Student: The target is a DUF6911 family protein from Pseudomonadota, and the binder is a three-helix minibinder.
Target sequence: MDTRIRMEEMIKNKKDGPTIFELSYLIKINDHSSKNIINPKINETRAALECAFENGGYVHLDIYSEDGFFLERLDMTSIGKKYRLVYLRFYCDYKEQLYEWWEPGDSPFRDFVRFGDDNWDARTVCSDISVAQDIFEELLTSGDLISGLLQMRSDWNPKP
Starting binder sequence: MRTPREERIVEALLDVGSEIDRIREEKPDPEVEQDLRYILTYLEAAAKAVSKEDFDLAVEIIKKMAPKVKKFVEKYPEFQALYDILEPFLQ

Modelled complex:
Amino acid sequence: MDTRIRMEEMIKNKKDGPTIFELSYLIKINDHSSKNIINPKINETRAALECAFENGGYVHLDIYSEDGFFLERLDMTSIGKKYRLVYLRFYCDYKEQLYEWWEPGDSPFRDFVRFGDDNWDARTVCSDISVAQDIFEELLTSGDLISGLLQMRSDWNPKP
Amino acid sequence: MRTPREERIVEALLDVGSEIDRIREEKPDPEVEQDLRYILTYLEAAAKAVSKEDFDLAVEIIKKMAPKVKKFVEKYPEFQALYDILEPFLQ
């Protein structure tokens, strides 16, 4: 992957926020269907995040183009008042980029945490819901992440 | 139309991107790639700030990126050029 080319694309692209947001959330693991809200208000997004945090579940904020193409997802998955944030974005040429939240401050490795079916670095697991609230709010209100990206690490594709 | 300062900011971000491309070609090593990850999100955030014409924010992000790049080039001194690109913005 050419890092310079991706930078040129980002700099040229004034991202007008997509016109279509979809909030999807499931509050309990035994619920069989998510709840969905098109173009949610900030308070609806906040409430979904609080409820999933308190009770377990997940919250997706999805972004679609006007033509209906899926562009981005910000995902919170919560178990036991802990959660992980994952951000998925498609670039030109349908290449995907995955970002995950990491606690700030370059703290040393301390442990893995069982989270769902996998073990994850404890530094990627958050217990402060205000962090998720702020990041979801930035994406919803501005249509992009800038401040939120500074709390994430991305796995830009290695050169093929 | 960009001012000369704004053009220097854009050029610096693109030069960081070019230098990362060179590093990936010369050292296609998973450990190097992992060490680049935290720099890459700062670079992307700075580019997004430029796309919104917020060059003061872009410089603020460059200043936050610089300590992380410094740690990287301390581990890999052969890539000192990466830090040198950022240094003019750090006063």
All structures and binding effects discussed here come from computation; they may be plausible, but none has been measured.
The first variant makes one substitution, Y38K, in the binder's helix 2. Y38 only grazes the target's R153. What does lysine do?

Tutor: The variant shows a predicted gain and becomes the new parent. K38 lies along the target's R153, although both carry positive charge. That contact alone doesn't explain the gain.

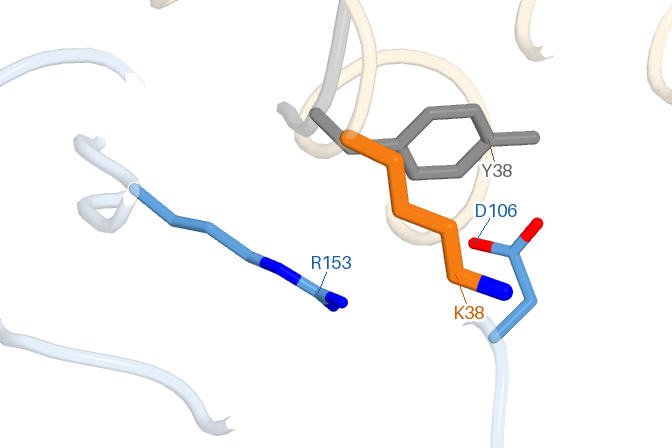
Close-up of Y38K, old side chain gray and new one orange, with the target's D106 and R153 in blue. These views use one predicted model apiece and draw its polar contacts as dashes; a bond that most other predictions lack is treated as absent in the text.

Student: Next come three substitutions together: D21E in helix 1, and L40I and T41L in helix 2. In the parent, D21 hydrogen-bonds to T3 and to the target backbone from M1 to R4. L40 rests on W156, and T41 hydrogen-bonds to the backbone of L149 and M152.

Tutor: The predicted effect is negative, so the parent stays. E21 keeps T3 but reaches less of the backbone, I40 loses W156, and L41 gains only nonpolar contact. Leucine's side chain cannot hydrogen-bond, which may contribute, but the three changes can't be separated.

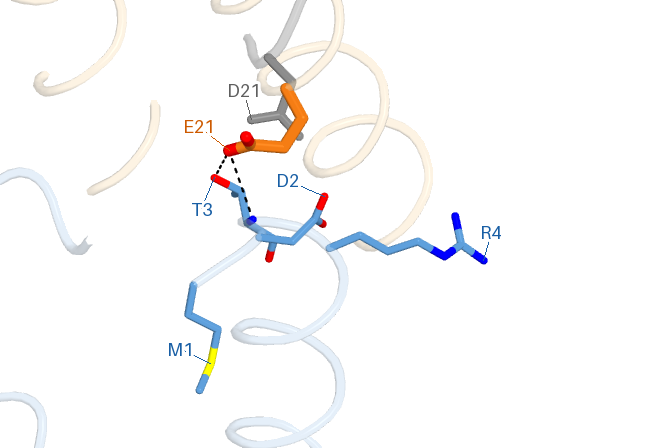
Close-up of D21E with the target's M1, D2, T3 and R4.

Student: Now E44L, in the middle of helix 2. E44 forms a salt bridge with the target's R6, hydrogen-bonds to Y99 and lies against M10. Does a greasy residue do better there?

Tutor: No, it brings a large predicted loss, and E44 stays. L44 still covers M10 and Y99 and adds L149 and W156, so nonpolar contact actually grows. What disappears is the polar pairing, and leucine's inability to hydrogen-bond to Y99 is the likely problem.

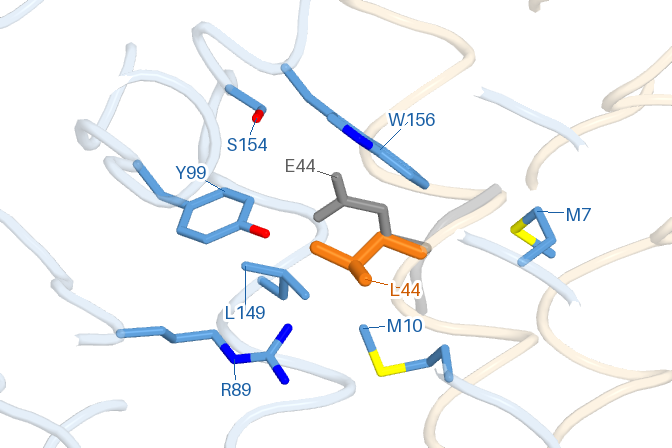
Close-up of E44L with the target's M7, M10, R89, Y99, L149, S154 and W156.

Student: Then E44Q tests the same position differently. Glutamine is about the size of glutamate but has no charge, so the salt bridge to R6 has to go.

Tutor: The prediction shows no clear change, and the parent is kept. Q44 still hydrogen-bonds to Y99, touches M10 and picks up W156. Set beside E44L, this suggests that polarity at position 44 matters more than negative charge.

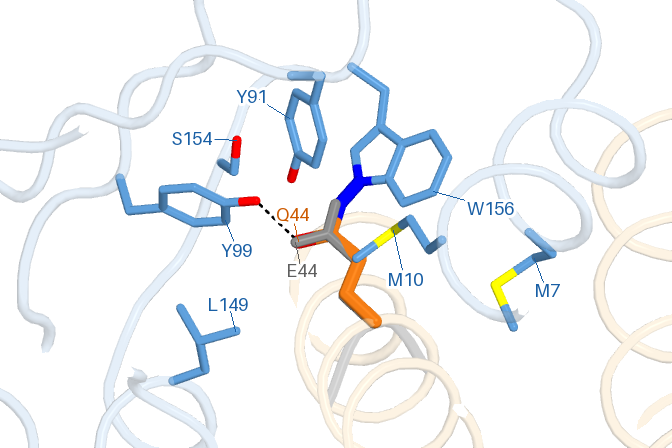
Close-up of E44Q with the target's M7, M10, Y91, Y99, L149, S154 and W156.

Student: The next variant pairs A45P in helix 2 with K68H in helix 3. A45 sits against the target's I146 and L150, while K68 forms a salt bridge with D106.

Tutor: Together they are predicted to leave binding about where it was, so neither is carried forward. P45 keeps both contacts and adds L149, whereas H68 has no lasting contact. A small nonpolar residue plausibly still suits the patch around 45, though one change could be masking the other.

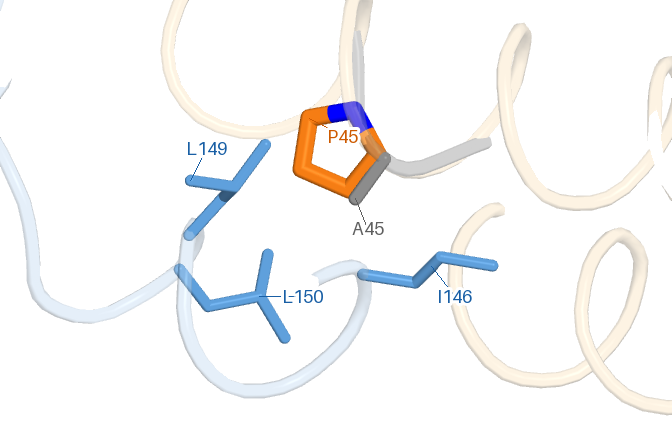
Close-up of A45P with the target's I146, L149 and L150.

Student: Three more arrive at once: L14A, K48F and S51R. L14, in helix 1, covers the target's R4, M7, E8 and I11, and its backbone hydrogen-bonds to R4. In helix 2, K48 forms a salt bridge with D144, and S51 touches I11.

Tutor: This combination carries a large predicted loss, and the parent stands. A14 keeps the backbone bond but touches only R4. F48 gives up the salt bridge for nonpolar contacts, including M10 and I146. R51 reaches D144, but also sits near the like-charged K15. The smaller side chain at 14 probably leaves nonpolar surface uncovered, yet no single substitution can be blamed.

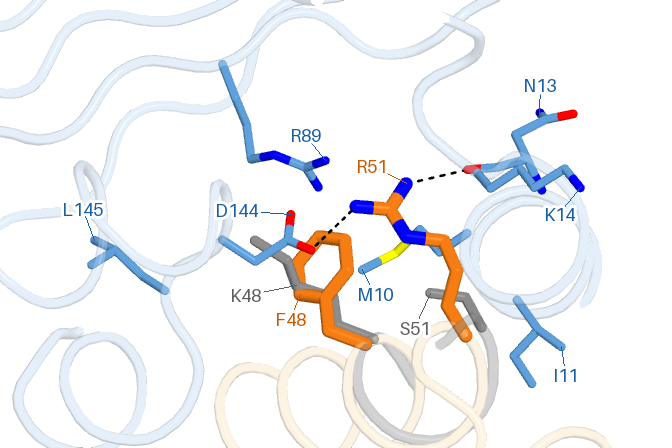
Close-up of K48F and S51R with the target's M10, I11, N13, K14, R89, D144 and L145.

Student: What about K38G with E44V? The first removes the lysine gained earlier, which lies near R153. The second replaces the glutamate that pairs with R6 and Y99.

Tutor: A predicted loss, so both original residues stay. G38 touches nothing steadily, and V44 meets only M10 and L149. Valine, like leucine, offers no polar group to Y99, which fits the earlier result at 44, although the glycine may also contribute.

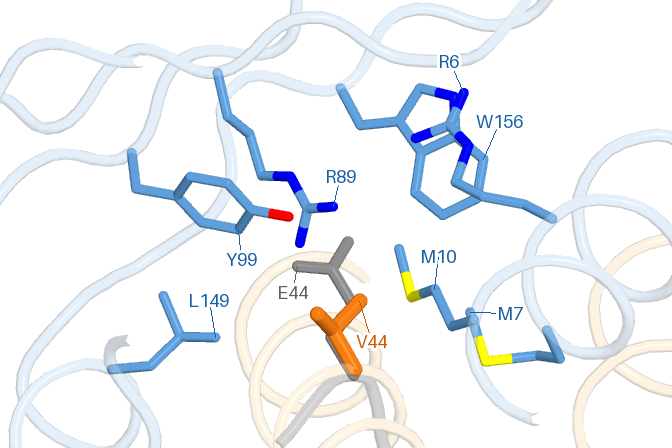
Close-up of E44V with the target's R6, M7, M10, R89, Y99, L149 and W156.

Student: A45R is a single substitution. It puts a long, charged side chain where a small alanine meets I146 and L150.

Tutor: The predicted effect is strongly negative, and A45 remains. The model can't place this binder reliably, so there are no new contacts worth reading. Arginine is probably too large and too charged for a spot against two nonpolar residues.

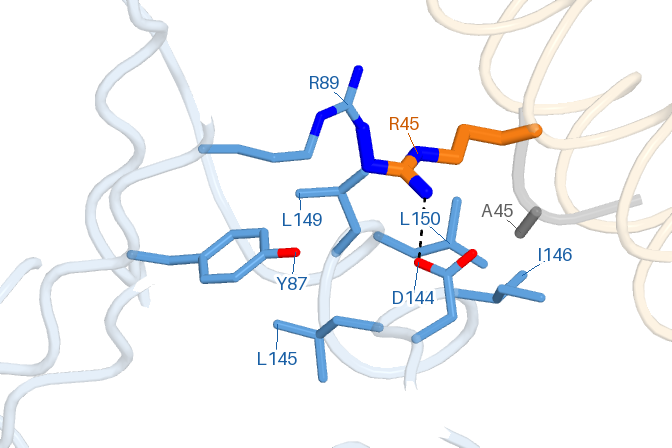
Close-up of A45R with the target's Y87, R89, D144, L145, I146, L149 and L150.

Student: In helix 1, L13F swaps one nonpolar residue for a bigger, aromatic one. L13 makes only slight contact with the target's M7.

Tutor: It is a predicted loss, and L13 is retained. Oddly, F13 lies more fully against M7 than leucine does. Elsewhere T41 loses its contact with Y99, but the contacts don't settle why the variant scores lower.

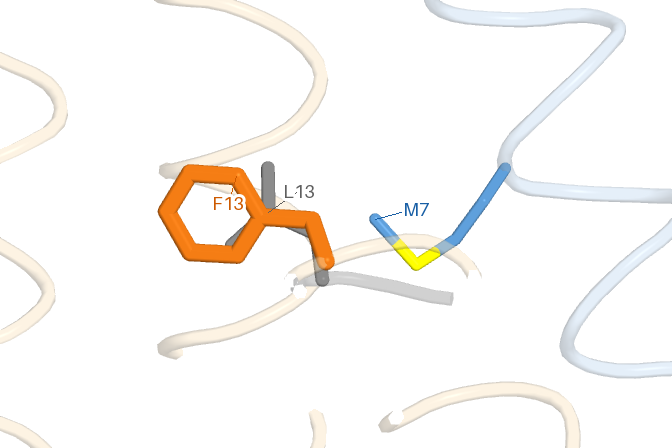
Close-up of L13F with the target's M7.

Student: E11Q is also in helix 1. E11 has no lasting contact with the target, so is anything at stake?

Tutor: Apparently little: predicted binding is essentially unchanged, and the parent is kept. Q11 comes only loosely near the target's R4. A position this far from firm contact would be expected to tolerate the loss of a charge.

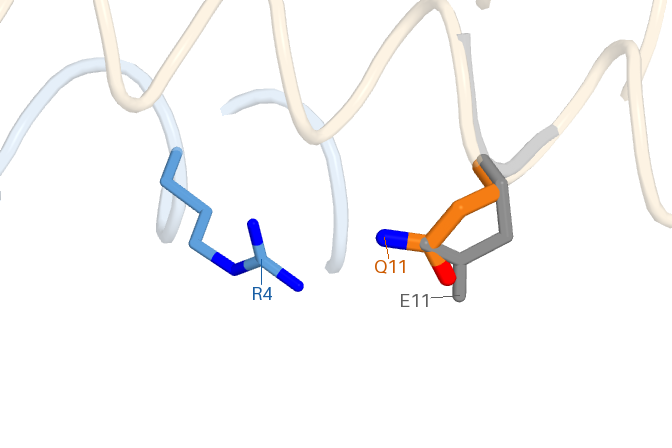
Close-up of E11Q with the target's R4.

Student: R24M removes a charge too, but R24, at the end of helix 1, does hydrogen-bond to the target's T3.

Tutor: Even so, the prediction barely moves, and R24 stays. M24 just brushes M1. Meanwhile K38 forms a salt bridge with D106, while R37 loses its own with D155. Such exchanges might offset the lost hydrogen bond, but that is uncertain.

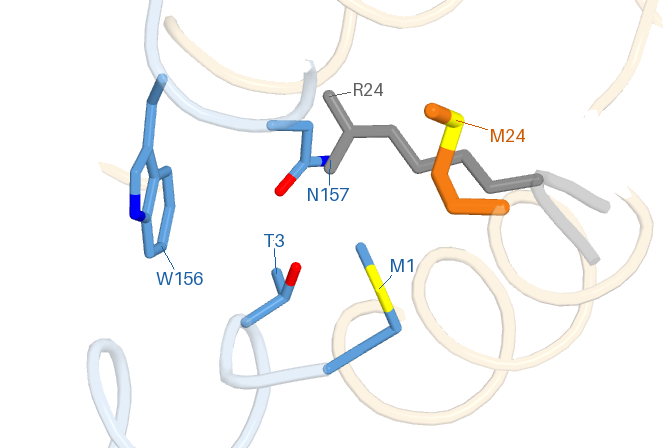
Close-up of R24M with the target's M1, T3, W156 and N157.

Student: Another trio: L14F, K52A and K68Y. L14 has the contacts described before. K52, in helix 2, lies against D144 and I146, and K68 pairs with D106.

Tutor: The trio gives a predicted loss, so none of it is adopted. F14 covers the same four target residues, but the backbone hydrogen bond to R4 is gone, as is the neighbouring salt bridge from the binder's D15 to R4. A52 and Y68 have no steady contact. Losing polar links to R4 may be part of the cost, but the trio can't be untangled.

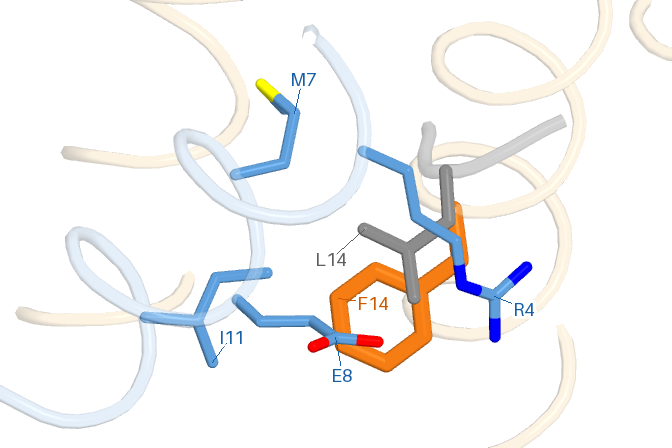
Close-up of L14F with the target's R4, M7, E8 and I11.

Student: Next are D21S, K38N and K48R. D21 hydrogen-bonds around T3, K38 sits near R153, and K48 holds D144 by a salt bridge.

Tutor: Overall there is no clear predicted change, and the parent continues. S21 bonds to D2 and the backbone of T3, while N38 only skims D106. R48 keeps the salt bridge and adds hydrogen bonds to Y87, Y91 and Y99, despite lying near the target's R89. Keeping a positive charge by D144 plausibly helps 48 tolerate the swap, though gains and losses may be cancelling.

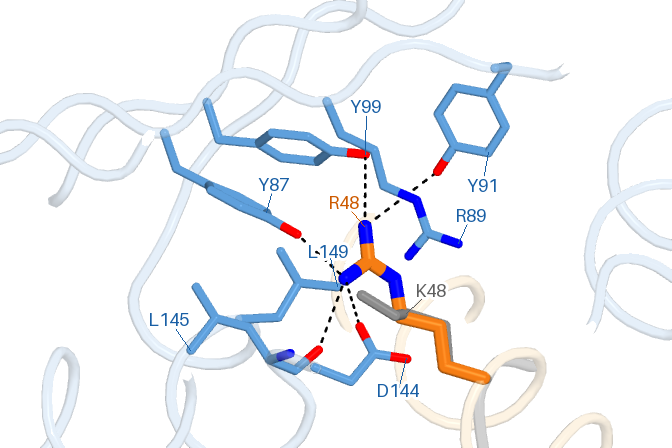
Close-up of K48R with the target's Y87, R89, Y91, Y99, D144, L145 and L149.

Student: L40I, L43M and A49S look mild. L40 rests on W156, L43 on M7, and A49 scarcely meets I146.

Tutor: Yet the predicted loss is large, and the parent is unchanged. No dependable placement comes out for this variant, so its contacts can't explain the drop. Nor can any of the three be singled out.

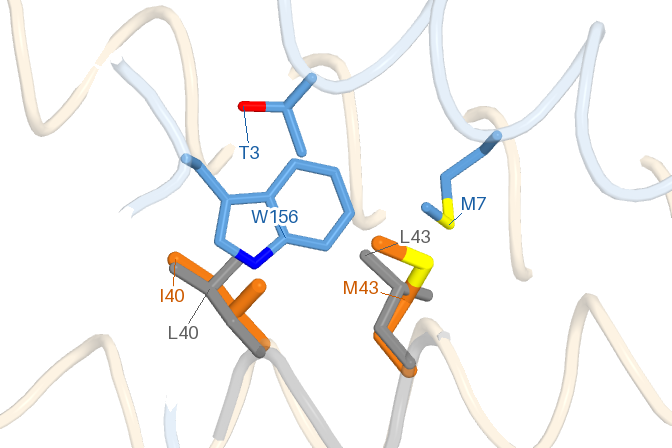
Close-up of L43M and L40I, the variant laid onto the earlier design's pose, with the target's T3, M7 and W156.

Student: Back to position 44, with E44K. Lysine can hydrogen-bond, so does it behave like glutamine?

Tutor: It doesn't: the predicted effect is strongly negative, and E44 is kept. The binder again lacks a trustworthy position on the target. Lysine reverses the charge at a site facing the target's R6, so repulsion is the likely trouble. Polarity helps here, but positive charge does not.

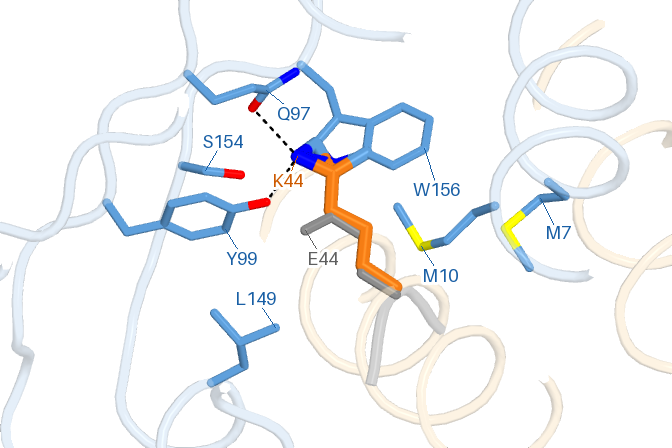
Close-up of E44K with the target's M7, M10, Q97, Y99, L149, S154 and W156.

Student: G17W and K52E come together. G17, in helix 1, passes close to T3 and R4 with little contact, and K52 lies against D144 and I146.

Tutor: This is another large predicted loss, and neither is carried forward. The modelled placement is unreliable here as well. Glutamate would put negative charge near the target's D144, and that may hurt, but the bulky tryptophan is an equally open suspect.

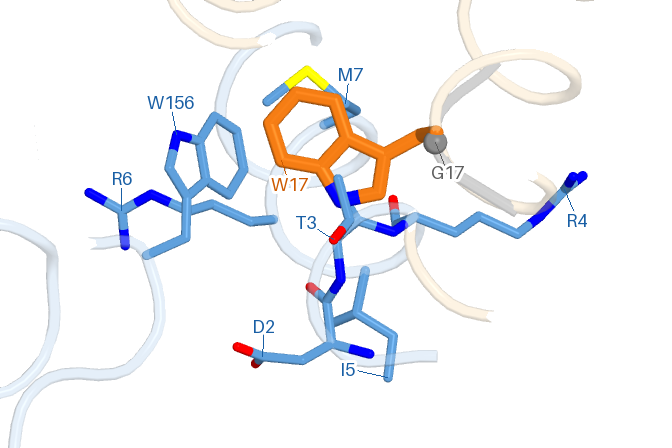
Close-up of G17W, the variant laid onto the earlier design's pose, with the target's D2, T3, R4, I5, R6, M7 and W156.

Student: E33Q and A47P are both in helix 2. E33 hardly meets N157, and A47 touches M10.

Tutor: The pair brings a predicted gain, and both join the parent. Q33 makes no steady contact, while P47 covers M7, M10 and I11. More nonpolar contact at 47 is a plausible reason, although the two changes were not tested apart. The gain comes even though K68 loses its salt bridge with D106.

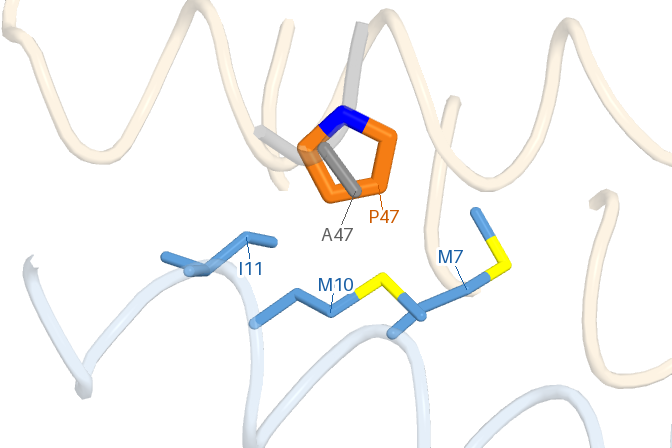
Close-up of A47P with the target's M7, M10 and I11.

Student: From that parent, a variant combines L40F, K52Y and K64L. L40 skims S154, D155 and W156; K52 lies on I146; K64, in helix 3, just reaches L150.

Tutor: The predicted effect is positive, and all three are carried forward. Y52 spans K14, D144 and I146 and hydrogen-bonds to D144. F40 and L64 still make only slight contact. An aromatic ring with a polar group suits that mixed patch, so Y52 may contribute most, but the trio isn't separated.

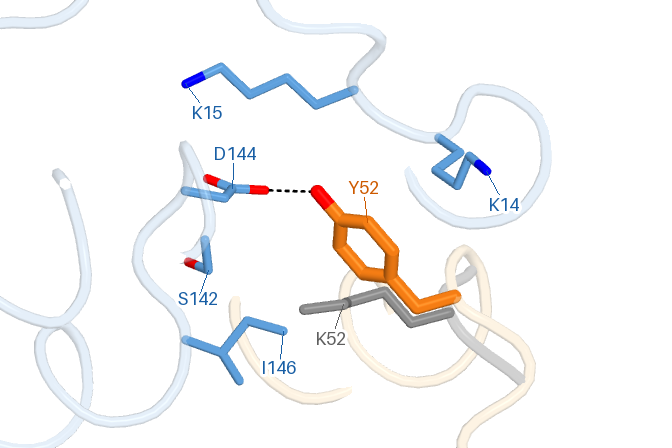
Close-up of K52Y with the target's K14, K15, S142, D144 and I146.

Student: Which design comes out best overall?

Tutor: It is this last parent, which carries Y38K, E33Q, A47P, L40F, K52Y and K64L. It is predicted to bind far better than the starting design.
Final binder sequence: MRTPREERIVEALLDVGSEIDRIREEKPDPEVQQDLRKIFTYLEAAPKAVSYEDFDLAVEIIKLMAPKVKKFVEKYPEFQALYDILEPFLQ

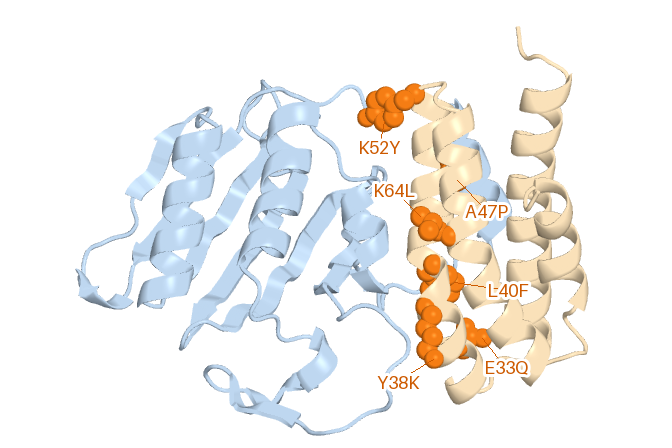
The whole final complex, target pale blue and binder pale orange, with the side chains that differ from the start as orange spheres.

Student: So what does this target want from a binder?

Tutor: The predictions favor a nonpolar core with polar residues placed around it. Binder residues L14, L43 and P47 cover the target's helix around M7, M10 and I11, while A45 and I61 meet L150. Leucine looks safest at 14, since alanine and phenylalanine both appear only in losing combinations. Position 45 wants something small: arginine alone is costly, while proline is tolerated alongside K68H.

Position 44 gives the clearest lesson. It needs a side chain that can hydrogen-bond to Y99 without bringing positive charge near R6. Glutamate and glutamine both serve; leucine and lysine alone are badly disfavored, and valine fails in company with K38G.

Near D144, keep a positive residue at 48. At 52, tyrosine appears in a gain, while alanine and glutamate appear in losses, all in combinations. Lysine at 38 is favored over tyrosine, and in the final model it pairs with D106. D21 and T41 supply hydrogen bonds to the target's backbone, so they are sensible to keep, though serine at 21 is tolerated within a group.

Avoid assuming that more contact means better binding: E44L and L13F both add nonpolar contact and are predicted to lose.